# Editing a nanobody against a DUF4304 domain-containing protein

The target was a DUF4304 domain-containing protein from Alphaproteobacteria.

Target sequence: MFDAQAIDETALRRGFQRKGKTYWMRRTDDFVQLVNLQGSAWSSSQTYLNFGMWPLALGEPKSLAESKMMFRTRAEDLGAADPDALFDAADRLQSLRDLRAALAARSVSGLVSVELRRLLDG

Starting nanobody, numbered sequentially rather than by an antibody scheme: QVQLVETGGGLVQAGGSLRLSCAASGNIDSIAQEGWYRQAPGKQRELVAAIRPGDRTEYADSVQGRFTISRDNAKNAVYLQMNSLTPEDTAVYFCNAVAWSFGDDDDRVHYWGQGTQVTVSS

Co-folded model of the target and the binder:
Amino acid sequence: MFDAQAIDETALRRGFQRKGKTYWMRRTDDFVQLVNLQGSAWSSSQTYLNFGMWPLALGEPKSLAESKMMFRTRAEDLGAADPDALFDAADRLQSLRDLRAALAARSVSGLVSVELRRLLDG
Amino acid sequence: QVQLVETGGGLVQAGGSLRLSCAASGNIDSIAQEGWYRQAPGKQRELVAAIRPGDRTEYADSVQGRFTISRDNAKNAVYLQMNSLTPEDTAVYFCNAVAWSFGDDDDRVHYWGQGTQVTVSS
Repeated sequence: MFDAQAIDETALRRGFQRKGKTYWMRRTDDFVQLVNLQGSAWSSSQTYLNFGMWPLALGEPKSLAESKMMFRTRAEDLGAADPDALFDAADRLQSLRDLRAALAARSVSGLVSVELRRLLDG
Repeated sequence: QVQLVETGGGLVQAGGSLRLSCAASGNIDSIAQEGWYRQAPGKQRELVAAIRPGDRTEYADSVQGRFTISRDNAKNAVYLQMNSLTPEDTAVYFCNAVAWSFGDDDDRVHYWGQGTQVTVSS
């Protein structure tokens, strides 16, 4: 189970801004990065820590909802067992070059939109 | 939208070795886990080995130390090196990939190869 307080402390140190109870956002030169704690406080075994990115080369995002990000993944698909490891992974994915390299090396996996793939390939 | 093609099964004497190969094609970036399962006659299909992003591996207790899973990212291939084989390793071996389903927020899709027979004679 992920702890929202521990996430918040780590996120703030890394320059993320909290958005409500379960969202944290950071802008890098290439991306808006989103972290979202999904699940229920009433079910301690059923939480997910989501990570998403919107490439600023395609303009400003119209929605910052996790489901609208152009790269979407989870902590386990980044190899992150705890919040510090997730934010370490986010720090390593701050540019289009970073994401291209990580996907090619198979060090991360996730959903990549058609538009983002064109940026990564081009 | 992932296709898996297995090779490398066959007949081998106890104490011998085999290497299984599984080539993946399609939406490779969506693959969150690759692995091998096996099913002996009259038994349930069981996990043998899995590999996740960042080369994180997991093995069934019965094969730990004898089997090695690895990945060649240039060929999009996953291998299972099976050493010190015993008749109890006789089974149909299946390549498996677990992938994100585009447009589906929380579901994963399993893809399976057709299976390859491994027979270990005494």

All structures and outcomes described here were predicted by computation, and none was measured in a laboratory.

## Step 1: Ile28Tyr

Predicted affinity for the Ile28Tyr variant went down, and the starting design was kept. In the binder's CDR1 loop, Ile28 had rested against target Arg106. With tyrosine, the binder could not be placed reliably on the target. The larger ring may not have fitted beside the arginine, but there were no dependable new contacts to confirm this.

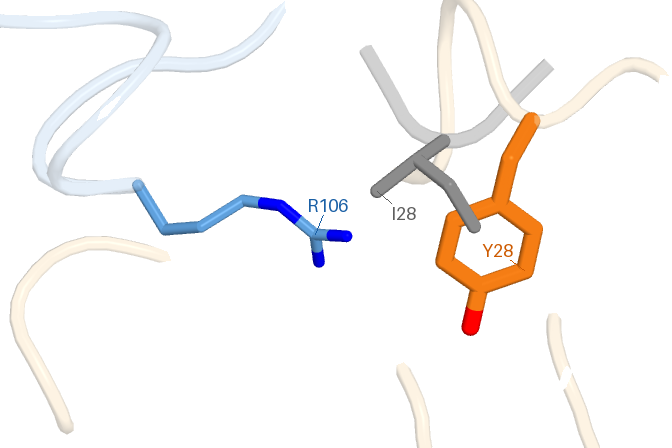
Ile28Tyr beside target Arg106, with the old side chain in gray, the new one in orange and the target in blue. These views use one predicted model apiece and draw its polar contacts as dashes; a bond that most other predictions lack is treated as absent in the text.

## Step 2: Glu34Gly

The Glu34Gly variant was compared with the starting design, and its predicted binding was judged worse. Glu34, also in CDR1, had formed a salt bridge with target Arg106. Glycine removed that charge pair, and no reliable binding geometry emerged. Both the missing charge and the extra backbone flexibility could have contributed, and Glu34 was retained.

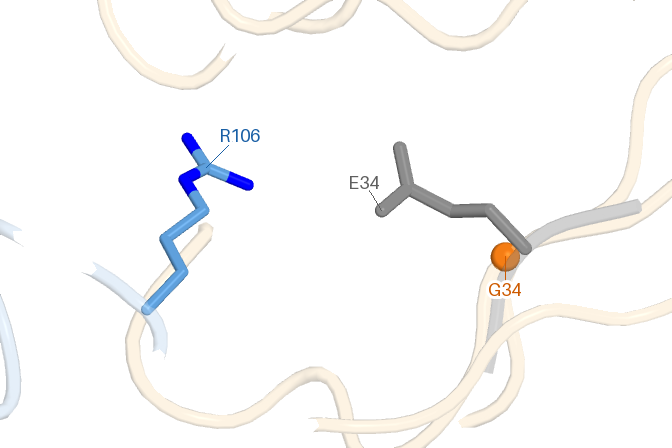
Glu34Gly shown with target Arg106.

## Step 3: Asp106Gly

After Asp106Gly, the binder was predicted to hold the target more tightly than the starting design did, and the edit was carried forward. In CDR3, binder Asp106 had made a hydrogen bond to target Gln38 and a salt bridge with target Arg74, whereas glycine only grazed that arginine. The contacts did not explain the gain. Possibly the aspartate's bonds had not repaid the cost of stripping water from its charge.

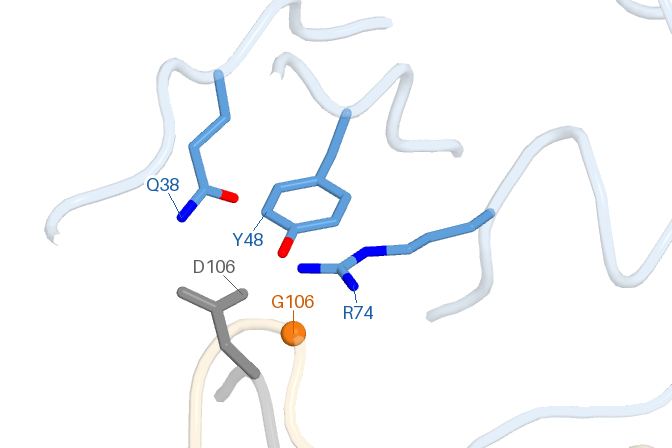
Asp106Gly shown with target Gln38, Tyr48 and Arg74.

## Step 4: Ala32Ser

In the prediction, the Ala32Ser variant seemed to bind more strongly than the best design so far, which it replaced. This CDR1 position made only glancing contact with target Asp77 and Ser109, both before and after. A small hydroxyl group may have suited these polar neighbours, although no new bond appeared to account for the improvement.

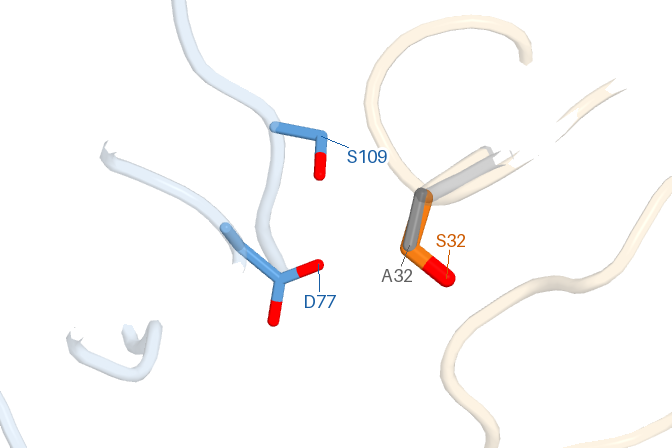
Ala32Ser shown with target Asp77 and Ser109.

## Step 5: Ser30Tyr

The Ser30Tyr variant's expected affinity sank far below that of the best design so far, and serine stayed. In CDR1, Ser30 had lightly brushed target Ser109, Gly110 and Leu111. Tyrosine packed against that leucine, and binder Arg56 gained contact with target Gly79, but binder Ile28 parted from target Arg106. This suggested that the bulky ring won its contact by displacing the rest of CDR1.

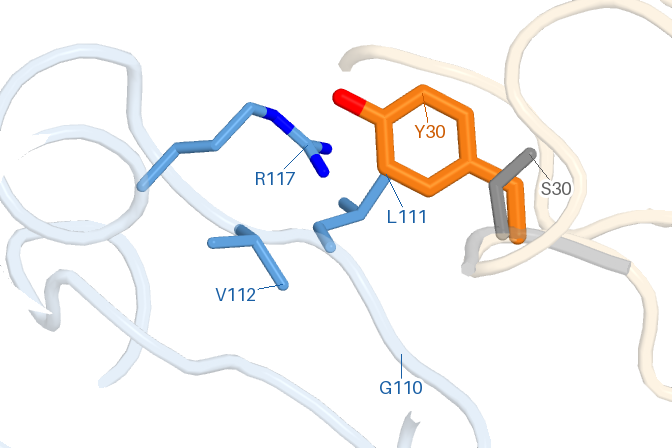
Ser30Tyr shown with target Gly110, Leu111, Val112 and Arg117.

## Step 6: Gly106Thr

Predicted affinity for the Gly106Thr variant stayed about level with the best design so far, so glycine remained. Threonine, like glycine, made only marginal contact from CDR3 to target Arg74. Since a branched, neutral residue did equally well, the gain in step 3 probably owed more to removing aspartate than to glycine's flexibility.

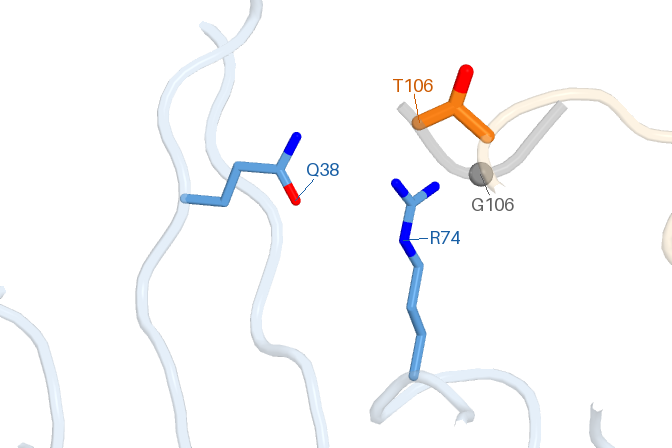
Gly106Thr shown with target Gln38 and Arg74.

## Step 7: Asp104Ile

Set against the best design so far, the Asp104Ile variant was judged equivalent in computed binding and was not adopted. In CDR3, Asp104 had skimmed target Ser67 and Arg72, while isoleucine just reached target Trp42. Neither engaged the target firmly, which may explain why exchanging a charge for a hydrocarbon mattered so little.

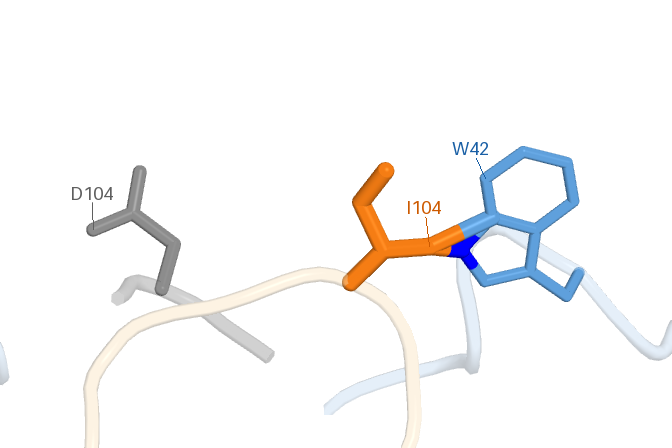
Asp104Ile shown with target Trp42, with the old binder laid onto the new pose.

## Step 8: Ile31Tyr and Pro53Ile

After Ile31Tyr and Pro53Ile, the binder was predicted to hold on more loosely than the best design so far, and both edits were dropped. In CDR1, Tyr31 kept the backbone hydrogen bond to target Ser109 and added one to target Arg106. In CDR2, Ile53 extended proline's contact with target Val108 to the flanking Ser107 and Ser109.

However, target Arg106 lost its packing with binder Ile28 and its backbone hydrogen bond from binder Arg71. These losses may have outweighed both the new contacts and the separation of binder Arg108 from the like-charged target Arg74. Neither edit could be blamed alone.

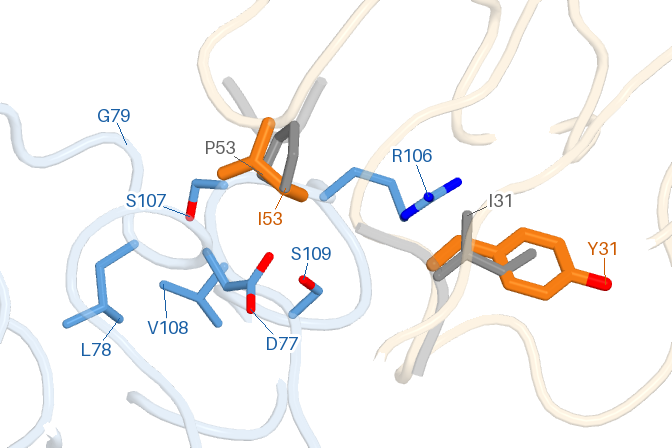
Ile31Tyr and Pro53Ile shown with target Asp77 to Gly79 and Arg106 to Ser109.

## Step 9: Gly54Ala

As modelled, the Gly54Ala variant seemed to bind about as strongly as the best design so far, and glycine was kept. Both residues made the same main-chain hydrogen bond from CDR2 to the backbone of target Arg106, so a methyl group was apparently tolerated. Binder Arg71 lost its bond to that backbone without evident cost, suggesting that this bond was dispensable.

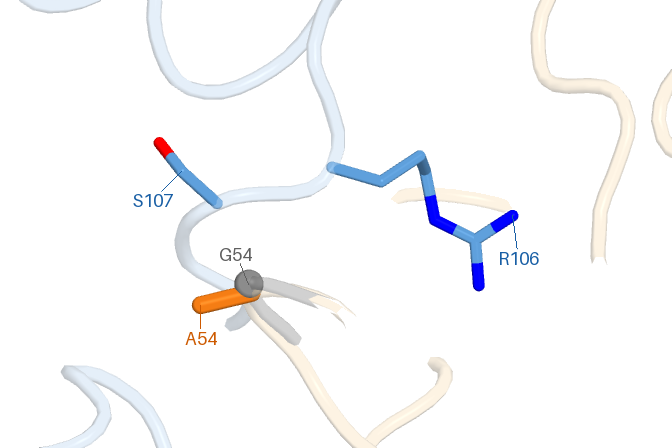
Gly54Ala shown with target Arg106 and Ser107.

## Step 10: Pro53Glu

The Pro53Glu variant's expected affinity fell below that of the best design so far, and the edit was discarded. Proline had lain against target Val108. Glutamate also reached target Asp77, Ser107 and Ser109, hydrogen bonding to the last, but brought its negative charge close to the aspartate. Binder Trp100 lost its hydrogen bond to that aspartate, and binder Arg71 its bond to the target backbone. Repulsion between the acids plausibly outweighed the broader contact.

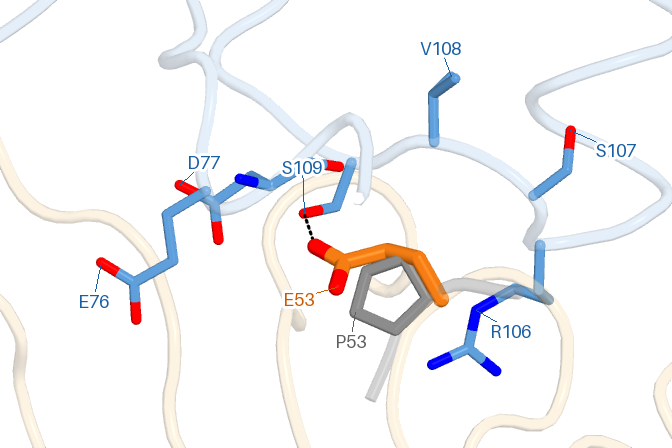
Pro53Glu shown with target Glu76, Asp77 and Arg106 to Ser109.

## Step 11: Ile28Val and Ser32Asn

Predicted affinity for the variant with Ile28Val and Ser32Asn went down relative to the best design so far, and neither CDR1 edit was kept. Asn32 packed against target Asp77 and hydrogen bonded to it, where serine had scarcely made contact. Valine, one carbon smaller than isoleucine, gave up most of the packing on target Arg106. That loss was a plausible cause, although the two edits were not tested separately.

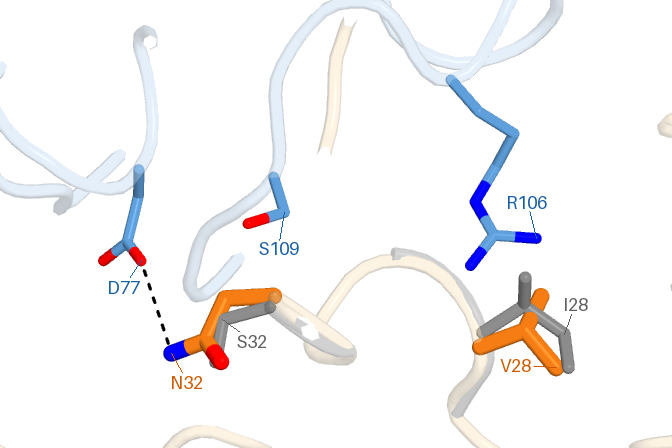
Ile28Val and Ser32Asn shown with target Asp77, Arg106 and Ser109.

## Step 12: Trp100Arg

The Trp100Arg variant was weighed against the best design so far, and its predicted binding was judged better, so the edit was carried forward. In CDR3, tryptophan had covered target Thr73, Arg74, Asp77, Gly110 and Leu111, with a hydrogen bond to the aspartate. Arginine lay against target Arg74 despite their like charges and formed salt bridges with target Glu76 and Asp77.

Binder Arg108 surrendered its own bridges to those acids and was no longer close to target Arg74. Binder Ser32 settled against target Asp77, and binder Phe102 against target Arg72 and Thr73. A flexible cation apparently suited this partly acidic surface better than a broad ring.

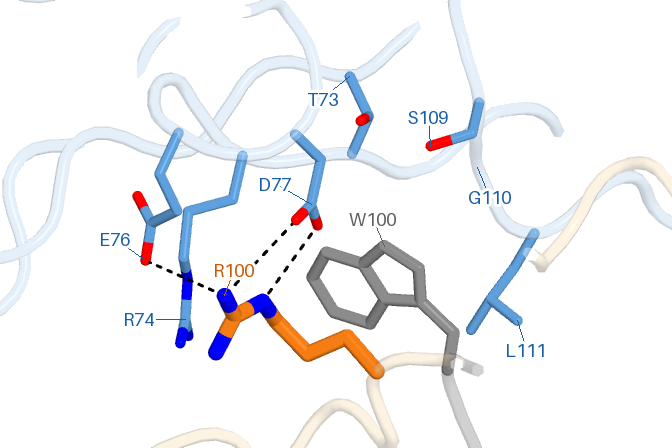
Trp100Arg shown with target Thr73, Arg74, Glu76, Asp77 and Ser109 to Leu111.

## Step 13: Arg100Tyr

After Arg100Tyr, the modelled binder held the target more loosely than the best design so far did, and arginine stayed. Tyrosine packed much as tryptophan had, and hydrogen bonded to target Thr73, Asp77 and the backbone of Arg74. The salt bridges to target Glu76 and Asp77 passed back to binder Arg108, while binder Ser32, Phe102 and Asp105 each lost some packing. With both aromatic residues trailing arginine, charge seemed more valuable here than ring surface.

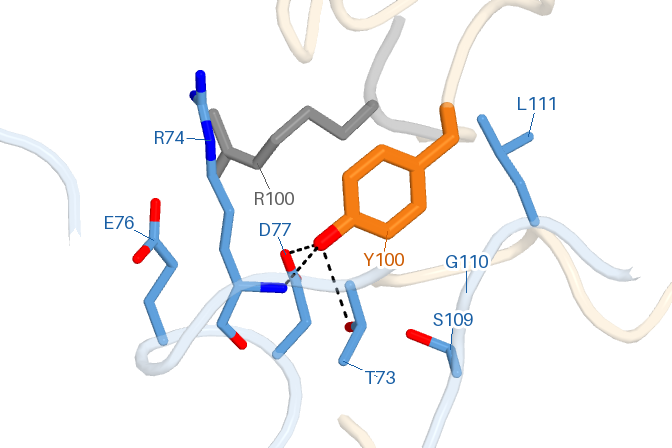
Arg100Tyr shown with target Thr73, Arg74, Glu76, Asp77 and Ser109 to Leu111.

## Step 14: Phe102Pro

The Phe102Pro variant seemed, by computation, to bind about as strongly as the best design so far, and it was set aside. In CDR3, phenylalanine had packed against target Arg72, Thr73, Arg74 and Leu111. Proline instead made a backbone hydrogen bond to target Arg72.

Binder Arg100 exchanged its salt bridges for one with target Glu66, near the like-charged target Arg72, while binder Arg108 paired with target Glu76. The ring thus appeared replaceable, and the arginines able to change partners.

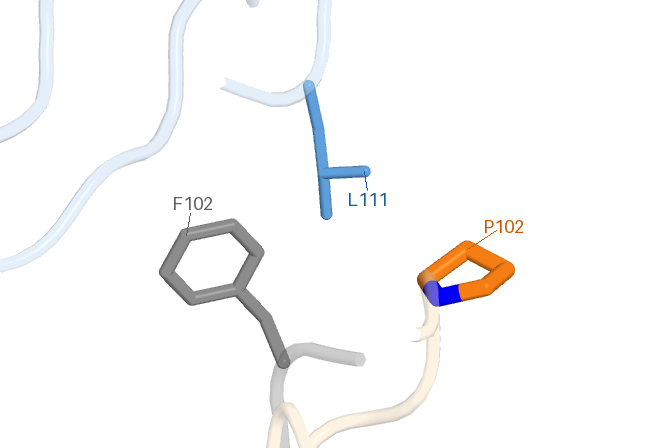
Phe102Pro shown with target Leu111, with the old binder laid onto the new pose.

## Step 15: Pro53Val and Phe102Ile

With Pro53Val and Phe102Ile, expected affinity rose above that of the best design so far, and both edits were carried forward. Pro53 had been touching target Ser107 and Val108, whereas valine nestled against target Leu78, Arg106 and Val108. Ile102 kept only faint contact with target Arg72 and Leu111.

Binder Arg100 left target Glu76 and gained packing on target Leu111, while binder Arg108 lay against that glutamate and bridged to target Asp77. Binder Asp104 lost a backbone hydrogen bond to target Gln38. Valine's hydrophobic fit offered a reasonable explanation, but the gain belonged to the pair.

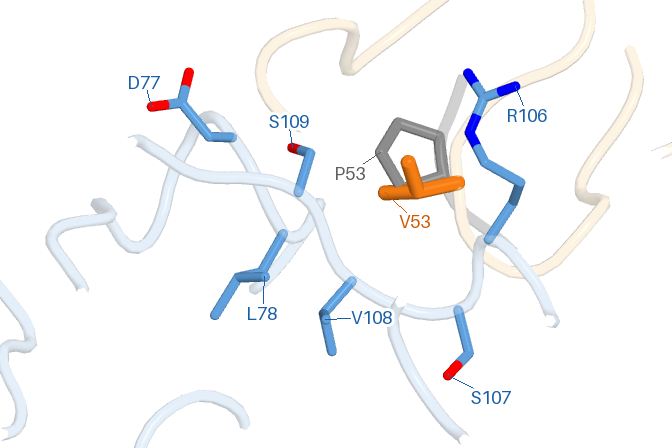
Pro53Val shown with target Asp77, Leu78 and Arg106 to Ser109.

## Step 16: Ser30Thr and Val53Asp

Predicted affinity for the variant with Ser30Thr and Val53Asp dropped far below that of the best design so far, and both edits were rejected. Ser30 had skirted target Ser109 to Leu111, and Val53 had packed against target Leu78, Arg106 and Val108. No trustworthy arrangement of the new complex was found. An acid at this largely nonpolar spot near target Asp77 was probably unfavourable, as in step 10, though threonine may also have crowded CDR1.

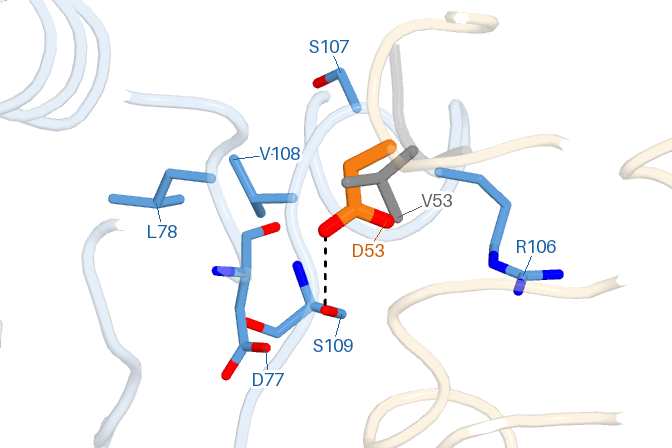
Val53Asp shown with target Asp77, Leu78 and Arg106 to Ser109.

## Step 17: Arg52Asn

Compared with the best design so far, the Arg52Asn variant was judged equivalent in predicted binding, and arginine was retained. In CDR2, Arg52 had hydrogen bonded to the backbone of target Glu76. Asparagine found no lasting partner, and binder Val53 lost contact with target Arg106. Neither lost interaction appeared to have contributed much.

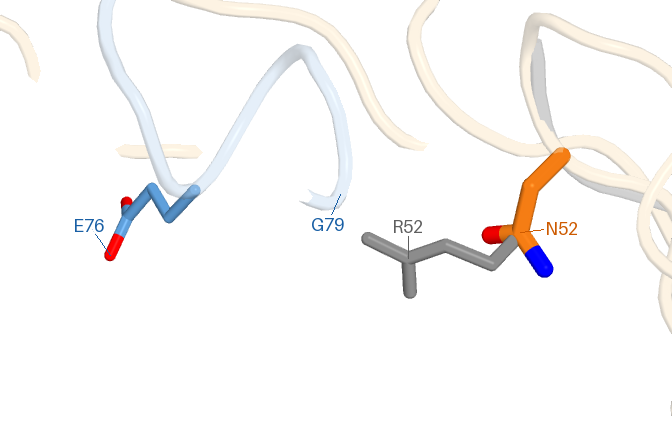
Arg52Asn shown with target Glu76 and Gly79.

## Step 18: Glu34Met and Val98Arg

After Glu34Met and Val98Arg, the binder was expected to grip the target less tightly than the best design so far, and neither edit was kept. Methionine gave up the salt bridge with target Arg106 and made no stable contact in its place. In CDR3, Val98 had made no consistent contact, and arginine only brushed target Glu76. Binder Ile28 gained a backbone hydrogen bond to target Arg106. Together with step 2, the result pointed to the lost salt bridge, although a cost from binder Arg98 could not be excluded.

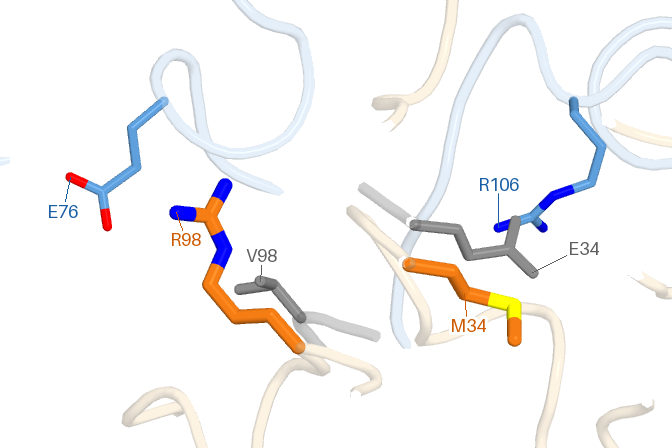
Glu34Met and Val98Arg shown with target Glu76 and Arg106.

## The final design and what the target favoured

The best design overall came from step 15 and carried Ala32Ser, Pro53Val, Trp100Arg, Phe102Ile and Asp106Gly. Its predicted binding was far better than that of the starting nanobody, and its interface was modelled with confidence.

Final sequence: QVQLVETGGGLVQAGGSLRLSCAASGNIDSISQEGWYRQAPGKQRELVAAIRVGDRTEYADSVQGRFTISRDNAKNAVYLQMNSLTPEDTAVYFCNAVARSIGDDGDRVHYWGQGTQVTVSS

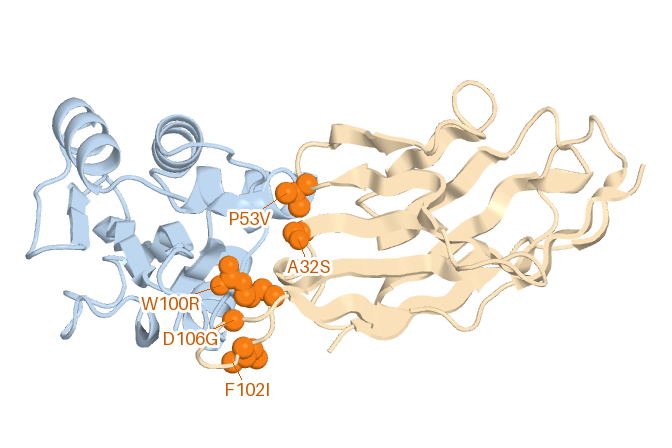
The whole final complex, with the target in pale blue, the binder in pale orange and the side chains that differ from the start as orange spheres.

The predictions favoured a binder that surrounded target Arg106, with isoleucine at binder position 28 for packing, glutamate at 34 for a salt bridge and a small residue at 54 for a backbone hydrogen bond. Framework residues Arg71 and Asn73 also lay against that arginine. Binder Asp29, never edited, kept its salt bridge with target Arg117 and its backbone bond to target Gly110.

Around target Glu76, Asp77 and Leu78, the predictions favoured arginine at binder position 100 and serine at 32, along with a compact, hydrophobic valine at 53 when paired with isoleucine at 102. Arg100 ended up against target Arg74 and Leu111 while binder Arg108 engaged the acids, so its advantage could not be tied to one fixed salt bridge. Binder position 106 did better with glycine or threonine than with aspartate, and positions 52, 102 and 104 tolerated the changes tried.

The predictions went against tyrosine at binder positions 28 and 30, aromatic rings at 100, an acid at 53 and removal of the acid at 34. Added contacts were a poor guide when they came with a clash of acids or loosened the packing of binder Ile28 on target Arg106.